The target is an SH3 domain-containing protein from Rhodobacterales.

Target sequence: MRITAAMVFLMLAGPVQAQRLAVPVDTSCPADSQAACAGAATVTGLNPQGDGFLAIRTGPGTRYKVIGKLYNGDEVTTYRSHGEWQAVRGRGVTGWVHGRWLDNHRP

Starting nanobody, numbered sequentially along the chain: QVQLVESGGGLVQAGDSLRLSCAASGRTDSILAMGWFRQAPGKERERVASIILVDGFTDYADSVKGRFTISRDNAKRTLYLQMNTLKPEDTAVYYCAAKTFSGTEYWGQGTQVTVSS

Backbone model:
Amino acid sequence: MRITAAMVFLMLAGPVQAQRLAVPVDTSCPADSQAACAGAATVTGLNPQGDGFLAIRTGPGTRYKVIGKLYNGDEVTTYRSHGEWQAVRGRGVTGWVHGRWLDNHRP
Amino acid sequence: QVQLVESGGGLVQAGDSLRLSCAASGRTDSILAMGWFRQAPGKERERVASIILVDGFTDYADSVKGRFTISRDNAKRTLYLQMNTLKPEDTAVYYCAAKTFSGTEYWGQGTQVTVSS
């Protein structure tokens, strides 16, 4: 949601985690959007021999701090993307994940 | 399946308030987001307000910011649109809509709001 600065901190604040994001997620709708401005996707393809998780980060890039973890099969809410990075909410954490680990998109 | 039924429309005077309701039934646990849209005669349908259910984030069209408020009552599975300081240009058929986790969209039948000058 684009918050008008005047009231706002309603917030940024997306609730509890807003102050942790280096790059806030954009939950606004484009003017010509469909019924709703969020979608869904499934975490897939993580290597079980690796760390086995998908990092949720404070911004769209590997340089941003990890603030949460997702695992194969997890369902996430998806917001607007930025390049190859997808803003999501999953397991109670809102942030950015690399989009190549998301599939079954229902935009 | 999700069914949506709007109510609360009517004829009011400029400056009045009105609250629209949208009762949701069926597989409402499948709903990701809900919203209100409106369509005036001869115009394209436009989004008025939306809410993402998992986090409560809302968004509003610029034309209604500060005047309209979207909210919901999870226990009653009802979506509301509180419309304050109504203007003749708010005259339209108002639709409730829901988008599910599968990407399917459901729409209500619409409720007429007419604001006389």
């Amino acid at each position: 949601m684009r918050i008008t600065a005047a009231m706002v901190f309603l917030m940024l604040a997306g609730p509890v985690q807003a102050q942790r994001l280096a790059v806030p997620v954009d939950t606004s709708c484009p003017a010509d959007s469909q019924a709703a401005c969020a979608g869904a996707a499934t975490v897939t393809g993580l290597n079980p021999q690796g760390d086995g998780f998908l990092a949720i980060r404070t911004g769209p890039g590997t340089r941003y701090k990890v603030i949460g973890k997702l695992y194969n099969g997890d369902e996430v809410t998806t917001y607007r993307s930025h390049g190859e990075w997808q803003a999501v909410r999953g397991r109670g954490v809102t942030g950015w994940v690399h989009g190549r680990w998301l599939d079954n998109h229902r935009p | 399946q999700v069914q949506l039924v709007e109510s609360g429309g009517g004829l009011v005077q400029a400056g009045d308030s009105l609250r629209l309701s949208c009762a949701a039934s069926g597989r409402t646990d499948s709903i990701l987001a809900m919203g209100w849209f409106r369509q005036a005669p001869g115009k394209e349908r436009e989004r008025v307000a939306s809410i993402i259910l998992v986090d409560g984030f809302t968004d509003y069209a610029d034309s209604v910011k500060g005047r309209f408020t979207i909210s919901r009552d999870n226990a009653k599975r009802t979506l509301y649109l509180q419309m304050n300081t109504l203007k003749p240009e708010d005259t339209a058929v108002y639709y409730c809509a829901a988008k599910t986790f599968s990407g399917t969209e459901y729409w209500g039948q619409g409720t007429q709001v007419t604001v006389s000058s």

All structures and binding outcomes here are predictions from a modeled interface, not measurements.

The first design makes the edits A33P and G103D. Binder Ala33, in CDR1, rests against target Ala36, while Gly103, in CDR3, only grazes target Arg106. The result is expected to be a much weaker binder, and the starting sequence stays the baseline. No reliable binding mode emerges. Proline restricts the backbone and replacing glycine removes flexibility, so either edit might distort its loop.

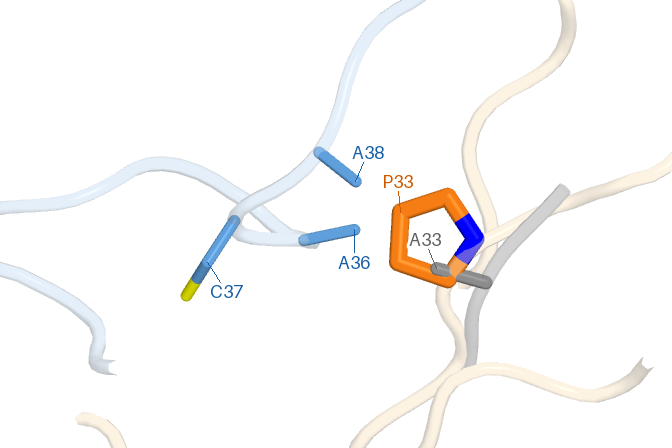
A33P on the baseline pose near target Ala36, Cys37 and Ala38, with the old side chain gray, the new one orange and target residues blue. Each close-up shows one of several predicted models, with close polar atoms joined by dashes; the text goes by what most predictions agree on, which may be fewer bonds.

The next design pairs A33V with D59N. Binder Ala33 touches target Ala36, and Asp59, in CDR2, contacts target Ser28 and hydrogen bonds to the Cys29 backbone. The pair is strongly disfavored by the calculation and is dropped. The model cannot place the nanobody with confidence. A branched valine may crowd position 33, but its effect is not isolated.

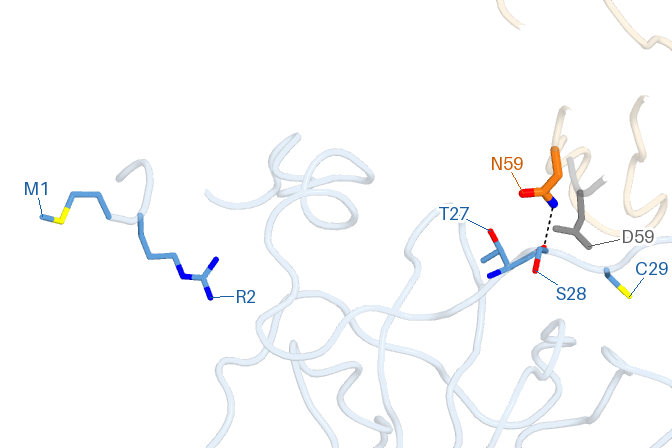
D59N with target Thr27, Ser28 and Cys29.

I52V and D59N both alter CDR2, where Ile52 lies against target Ala38 and Tyr79, and Asp59 meets target Ser28 and Cys29. This design outperforms in silico and becomes the baseline. Val52 keeps the Tyr79 contact but loses Ala38, Asn59 shifts to target Cys37, and binder Phe57 gains target Val25. A smaller side chain and a lost charge may together let CDR2 settle differently. Since Asn59 is tolerated here, A33V is the likelier problem in the previous design.

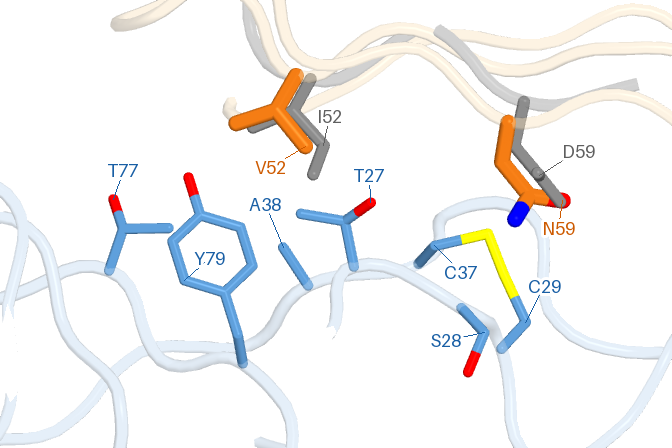
D59N and I52V with target Ser28, Cys29, Cys37, Ala38 and Tyr79.

N59M and E105V replace binder Asn59, which touches target Cys37, and CDR3's Glu105, which contacts target Ala35 and hydrogen bonds to its backbone. The combination is predicted to be highly deleterious and is discarded. Its placement on the target is uncertain. Valine's side chain cannot form a hydrogen bond, and methionine may be too long for position 59.

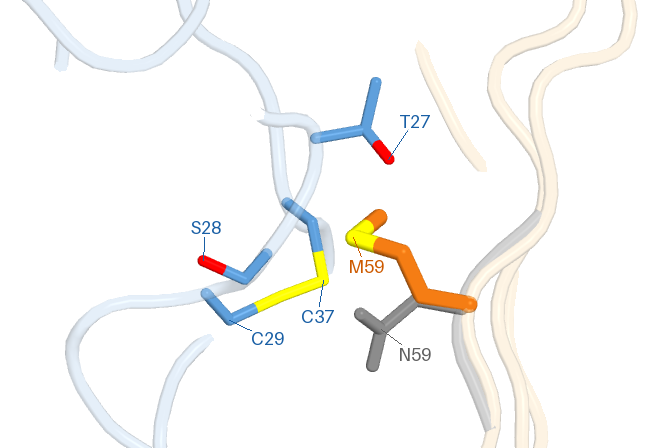
N59M on the baseline pose near target Thr27, Ser28, Cys29 and Cys37.

D55E lengthens a CDR2 side chain by one carbon. The original Asp55 hydrogen bonds to target Tyr79 and leans on target Arg89. This design underperforms by a wide margin in silico, so Asp55 stays. Glu55 retains those interactions and adds a salt bridge to Arg89 and a hydrogen bond to target Thr77, while binder Phe57 loses target Thr94. The contacts do not readily explain so large a drop, a reminder that extra polar bonds need not improve a prediction.

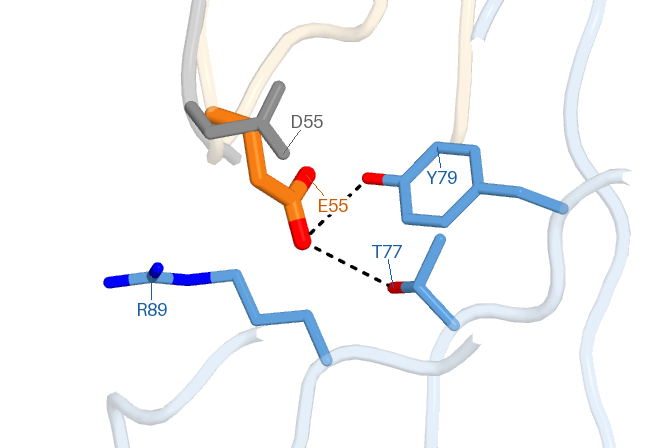
D55E with target Thr77, Tyr79 and Arg89, the old binder overlaid on the new pose.

A97L and S102L put leucine at two CDR3 positions. Binder Ala97 sits against target Ala35, and Ser102 lightly brushes target Arg106. The edits are predicted to be very harmful and are not kept. There is no dependable model of the complex. Leucine may be too large beside Ala35, or poorly suited to the polar surroundings of Arg106.

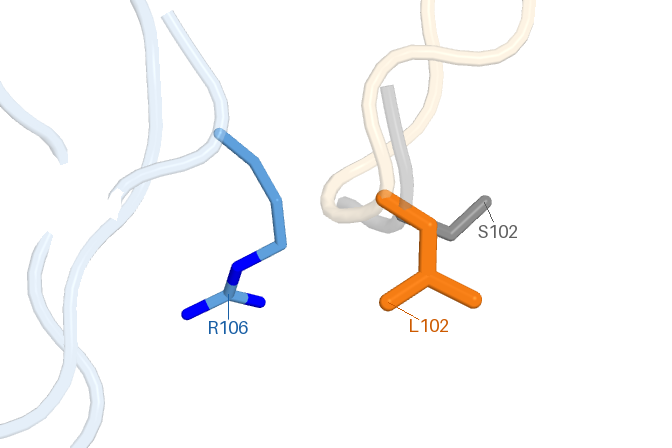
S102L on the baseline pose near target Arg106.

The next edits are D55T and F57N. Binder Asp55 engages target Tyr79 and Arg89, and CDR2's Phe57 spreads across target Val25, Thr27, Tyr79 and Thr94. The design is expected to be a far weaker binder, leaving the baseline unchanged. No convincing pose is found. Losing both the acid beside Arg89 and a broad aromatic surface plausibly removes much of CDR2's hold.

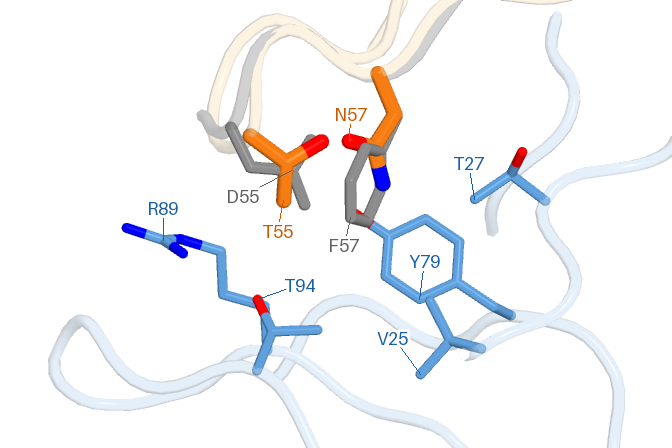
F57N and D55T on the baseline pose near target Val25, Thr27, Tyr79, Arg89 and Thr94.

Another design combines V52L, N59D and F101Y. Binder Val52 touches target Tyr79, Asn59 touches target Cys37, and CDR3's Phe101 hydrogen bonds through its backbone to target Arg106. The calculation heavily disfavors the set, which is dropped. Its binding geometry is unresolved. Asp59 was compatible with the starting pose and tyrosine can make the same backbone bond, so leucine's shape or the added hydroxyl may be responsible.

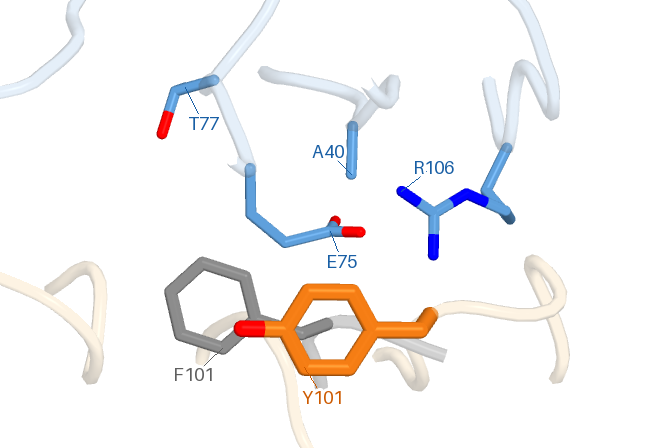
F101Y with target Ala40, Glu75, Thr77 and Arg106.

N59T, F101Y and E105A change the binder residues that meet target Cys37, Arg106 and Ala35, respectively. Together they are predicted to be severely deleterious, and none is carried forward. The model settles on no trustworthy arrangement. Alanine gives up the hydrogen bonding of Glu105, but F101Y, shared with the previous design, is also a suspect.

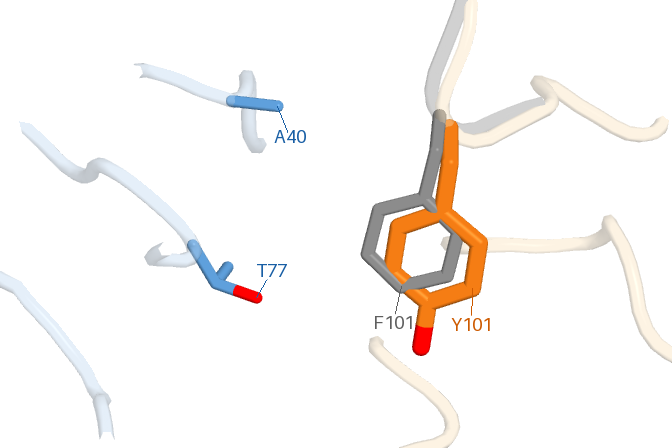
F101Y on the baseline pose near target Ala40 and Thr77.

A33V and V52Y enlarge binder Ala33, next to target Ala36, and Val52, next to target Tyr79. This design greatly underperforms in silico and is set aside. It has no well-defined pose. Every design that replaces Ala33 has fared this way, suggesting little room there, although tyrosine at 52 could also clash.

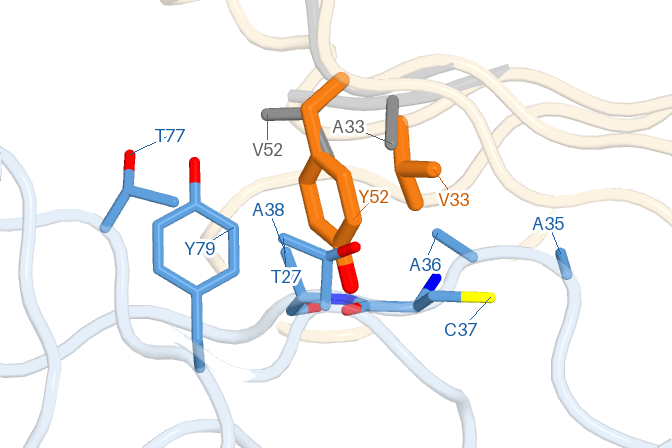
V52Y and A33V on the baseline pose near target Ala36, Ala38 and Tyr79.

V52S and D55Y edit two binder residues that contact target Tyr79: Val52 through its nonpolar surface and Asp55 through a hydrogen bond. Asp55 also touches target Arg89. A much weaker binder is expected, so the baseline holds. The complex cannot be modeled reliably. Serine offers less nonpolar surface, while tyrosine puts an uncharged, bulky ring beside Arg89.

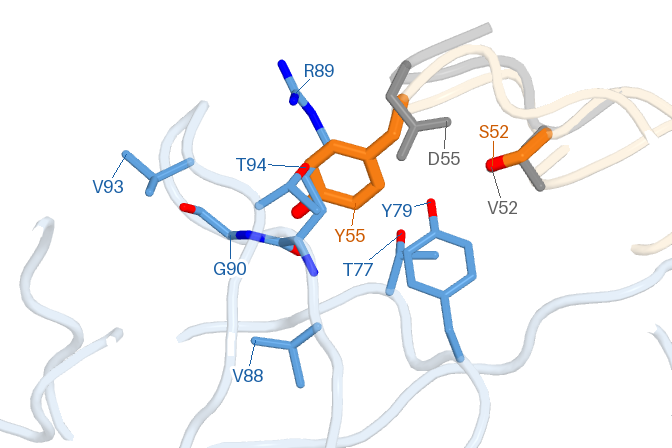
D55Y and V52S on the baseline pose near target Tyr79, Arg89 and Thr94.

F57R and N59D introduce opposite charges into CDR2. Phe57 covers target Val25, Thr27, Tyr79 and Thr94, and Asn59 adjoins target Cys37. The pair is predicted to be very harmful and is discarded. No clear binding mode results. As with asparagine at 57, the loss of the phenyl ring against a largely uncharged patch is a plausible cause.

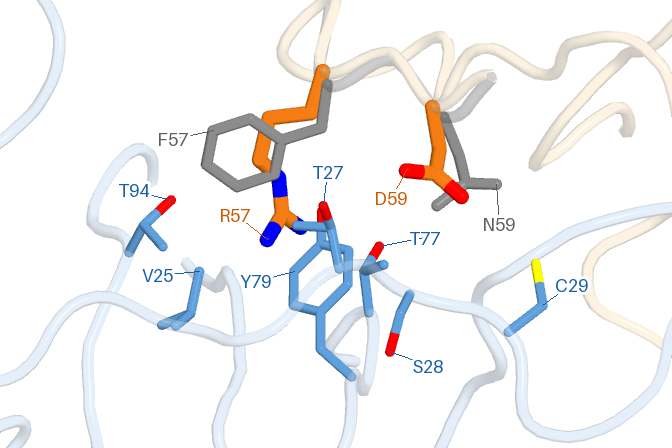
F57R and N59D on the baseline pose near target Val25, Thr27, Cys29, Tyr79 and Thr94.

S50D and S102T replace two binder serines that hardly reach the target: Ser50, in CDR2, near target Cys29 and Cys37, and Ser102 near target Arg106. The design is predicted to be neutral, and the baseline is retained. Asp50 now contacts Cys37 and hydrogen bonds to its backbone, while Thr102 remains peripheral. Framework Arg47 gains a hydrogen bond to target Ser33, but binder Ala33 and Ala97 lose target Ala36 and Ala35. These gains and losses may cancel.

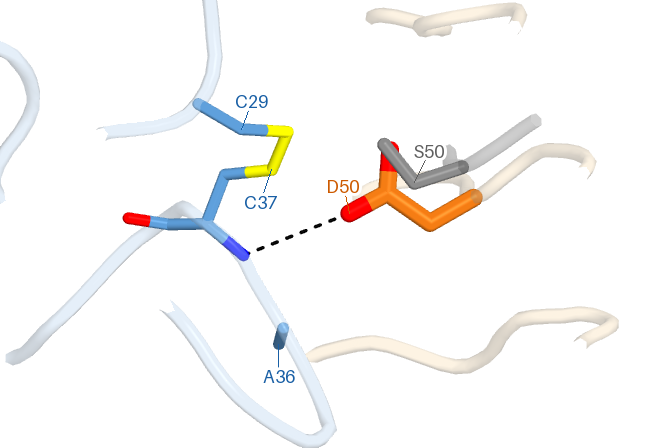
S50D with target Cys29, Ala36 and Cys37.

L32E, T58D and E105F span all three CDRs. Binder Leu32 rests on target Ala38, Gly39 and Thr77, Thr58 skims target Thr27, and Glu105 bonds to the target's Ala35 backbone. The design is strongly disfavored by the calculation and is not kept. Its orientation on the target is indeterminate. Glu32 would put a charge on a mostly nonpolar surface, and the Phe105 ring cannot replace the hydrogen bond.

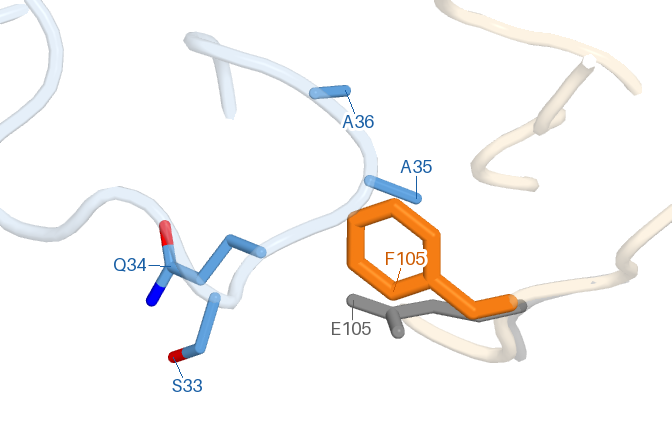
E105F on the baseline pose near target Ser33, Gln34, Ala35 and Ala36.

L32S and E105L swap polarity at two sites: binder Leu32, against target Ala38, Gly39 and Thr77, and Glu105, against target Ala35. This design falls far behind the baseline in silico and is dropped. It yields no credible pose. Every replacement of Leu32 or Glu105 accompanies a large predicted loss, which suggests that they matter, though neither is edited alone.

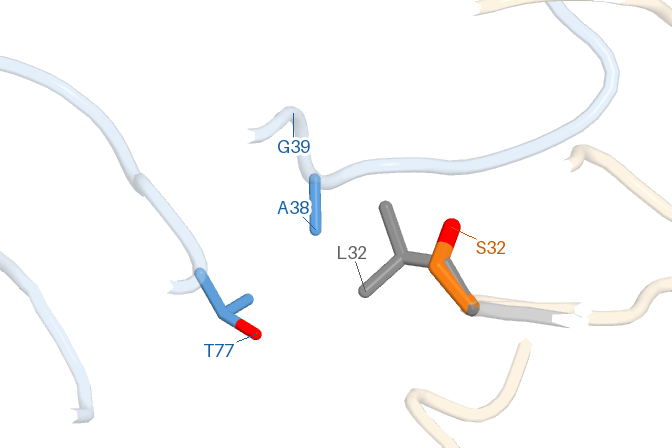
L32S on the baseline pose near target Ala38, Gly39 and Thr77.

V52Y and F57W add aromatic bulk to CDR2. Val52 and Phe57 both touch target Tyr79, and Phe57 also reaches target Val25, Thr27 and Thr94. The edits are predicted to be highly deleterious, so both original residues stay. The model finds no secure placement. Two larger rings may not fit around Tyr79, and tryptophan cannot be judged apart from Tyr52.

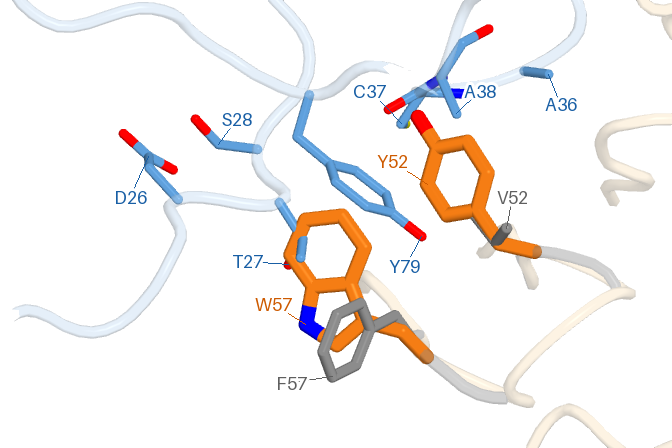
F57W and V52Y on the baseline pose near target Thr27, Ala38 and Tyr79.

S50Y replaces the small binder Ser50, which makes only glancing contact with target Cys29 and Cys37. The edit is predicted to be beneficial and enters the baseline. Tyr50 lies against target Cys29 and Ala36 and hydrogen bonds to the Thr27 backbone, while binder Lys99 gains a hydrogen bond to target Gln34. Binder Leu32, Ala33 and Arg47 lose contact with target Thr77, Ala36 and Cys37, respectively. The ring probably fills space along the target loop that serine leaves empty and aspartate only partly occupies.

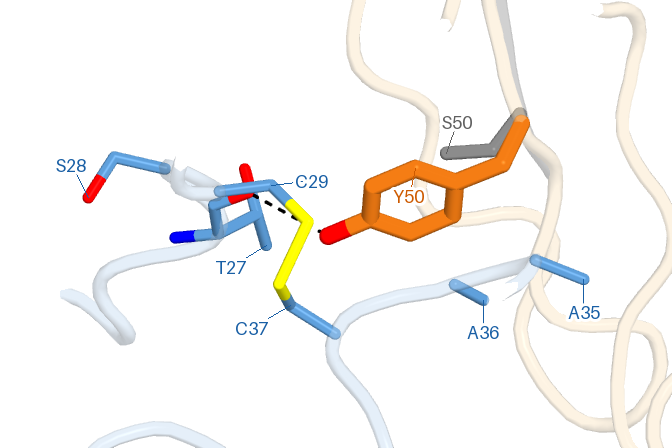
S50Y with target Thr27, Cys29, Ala36 and Cys37.

V54I, D55E and A97V each lengthen or enlarge a binder side chain modestly. CDR2's Val54 touches target Arg89, Asp55 engages target Tyr79 and Arg89, and Ala97 now scarcely reaches target Ala35. This design is expected to be a stronger binder, and all three edits are kept.

Ile54 stays on Arg89, and Val97 makes firmer contact with Ala35. Glu55 touches Tyr79, forms a salt bridge with Arg89 and hydrogen bonds to target Thr94. Binder Tyr50 moves its hydrogen bond from the Thr27 backbone to that of target Cys37, while Phe57 loses Thr94 and Glu105 loses target Gln34. No single edit can be credited. D55E alone was strongly disfavored on the earlier baseline, so its effect may depend on Tyr50 and the accompanying edits.

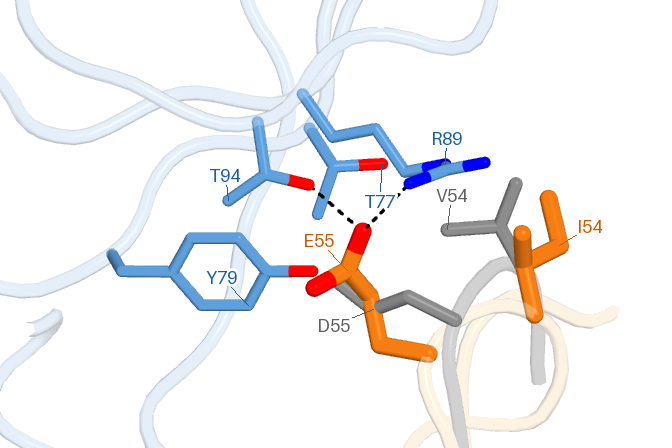
D55E and V54I with target Thr77, Tyr79, Arg89 and Thr94.

This last baseline is the best design overall, carrying S50Y, I52V, V54I, D55E, D59N and A97V. It is predicted to bind far better than the starting nanobody, with moderate confidence in the modeled interface.

Final sequence: QVQLVESGGGLVQAGDSLRLSCAASGRTDSILAMGWFRQAPGKERERVAYIVLIEGFTNYADSVKGRFTISRDNAKRTLYLQMNTLKPEDTAVYYCVAKTFSGTEYWGQGTQVTVSS

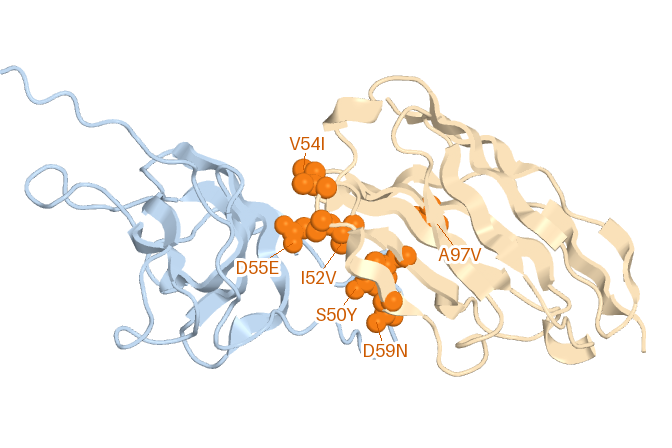
The final complex, with the target pale blue, the binder pale orange and side chains that differ from the start as orange spheres.

The predictions favor a binder that covers both the target loop from Val25 to Ala38 and the strand surface around Tyr79, Arg89 and Thr94. On the loop, the best-supported choice is tyrosine at binder position 50, offering a ring for contact and a hydroxyl for the target backbone. Binder Phe37 and Val97 add nonpolar contact at target Ala35, while Arg47, Asn59, Lys99 and Glu105 hydrogen bond to the loop's backbone. Lys99 and the Phe101 backbone also hold the target's C-terminal Pro107 and Arg106, respectively.

On the strands, the favored binder has leucine at 32 against target Gly39 and Thr77, a compact branched residue at 52 and phenylalanine at 57 against Tyr79, and a branched nonpolar residue at 54 beside an acid at 55 against Arg89. Glutamate at 55 is favored only in the final combination.

The calculations argue against enlarging binder position 33, putting large rings at 52, making 32 or 57 polar, and removing the acid at 55 or 105. Leucine at 97 or 102 and tyrosine at 101 are also suspect. These cautions come from combined edits, so each is less certain on its own.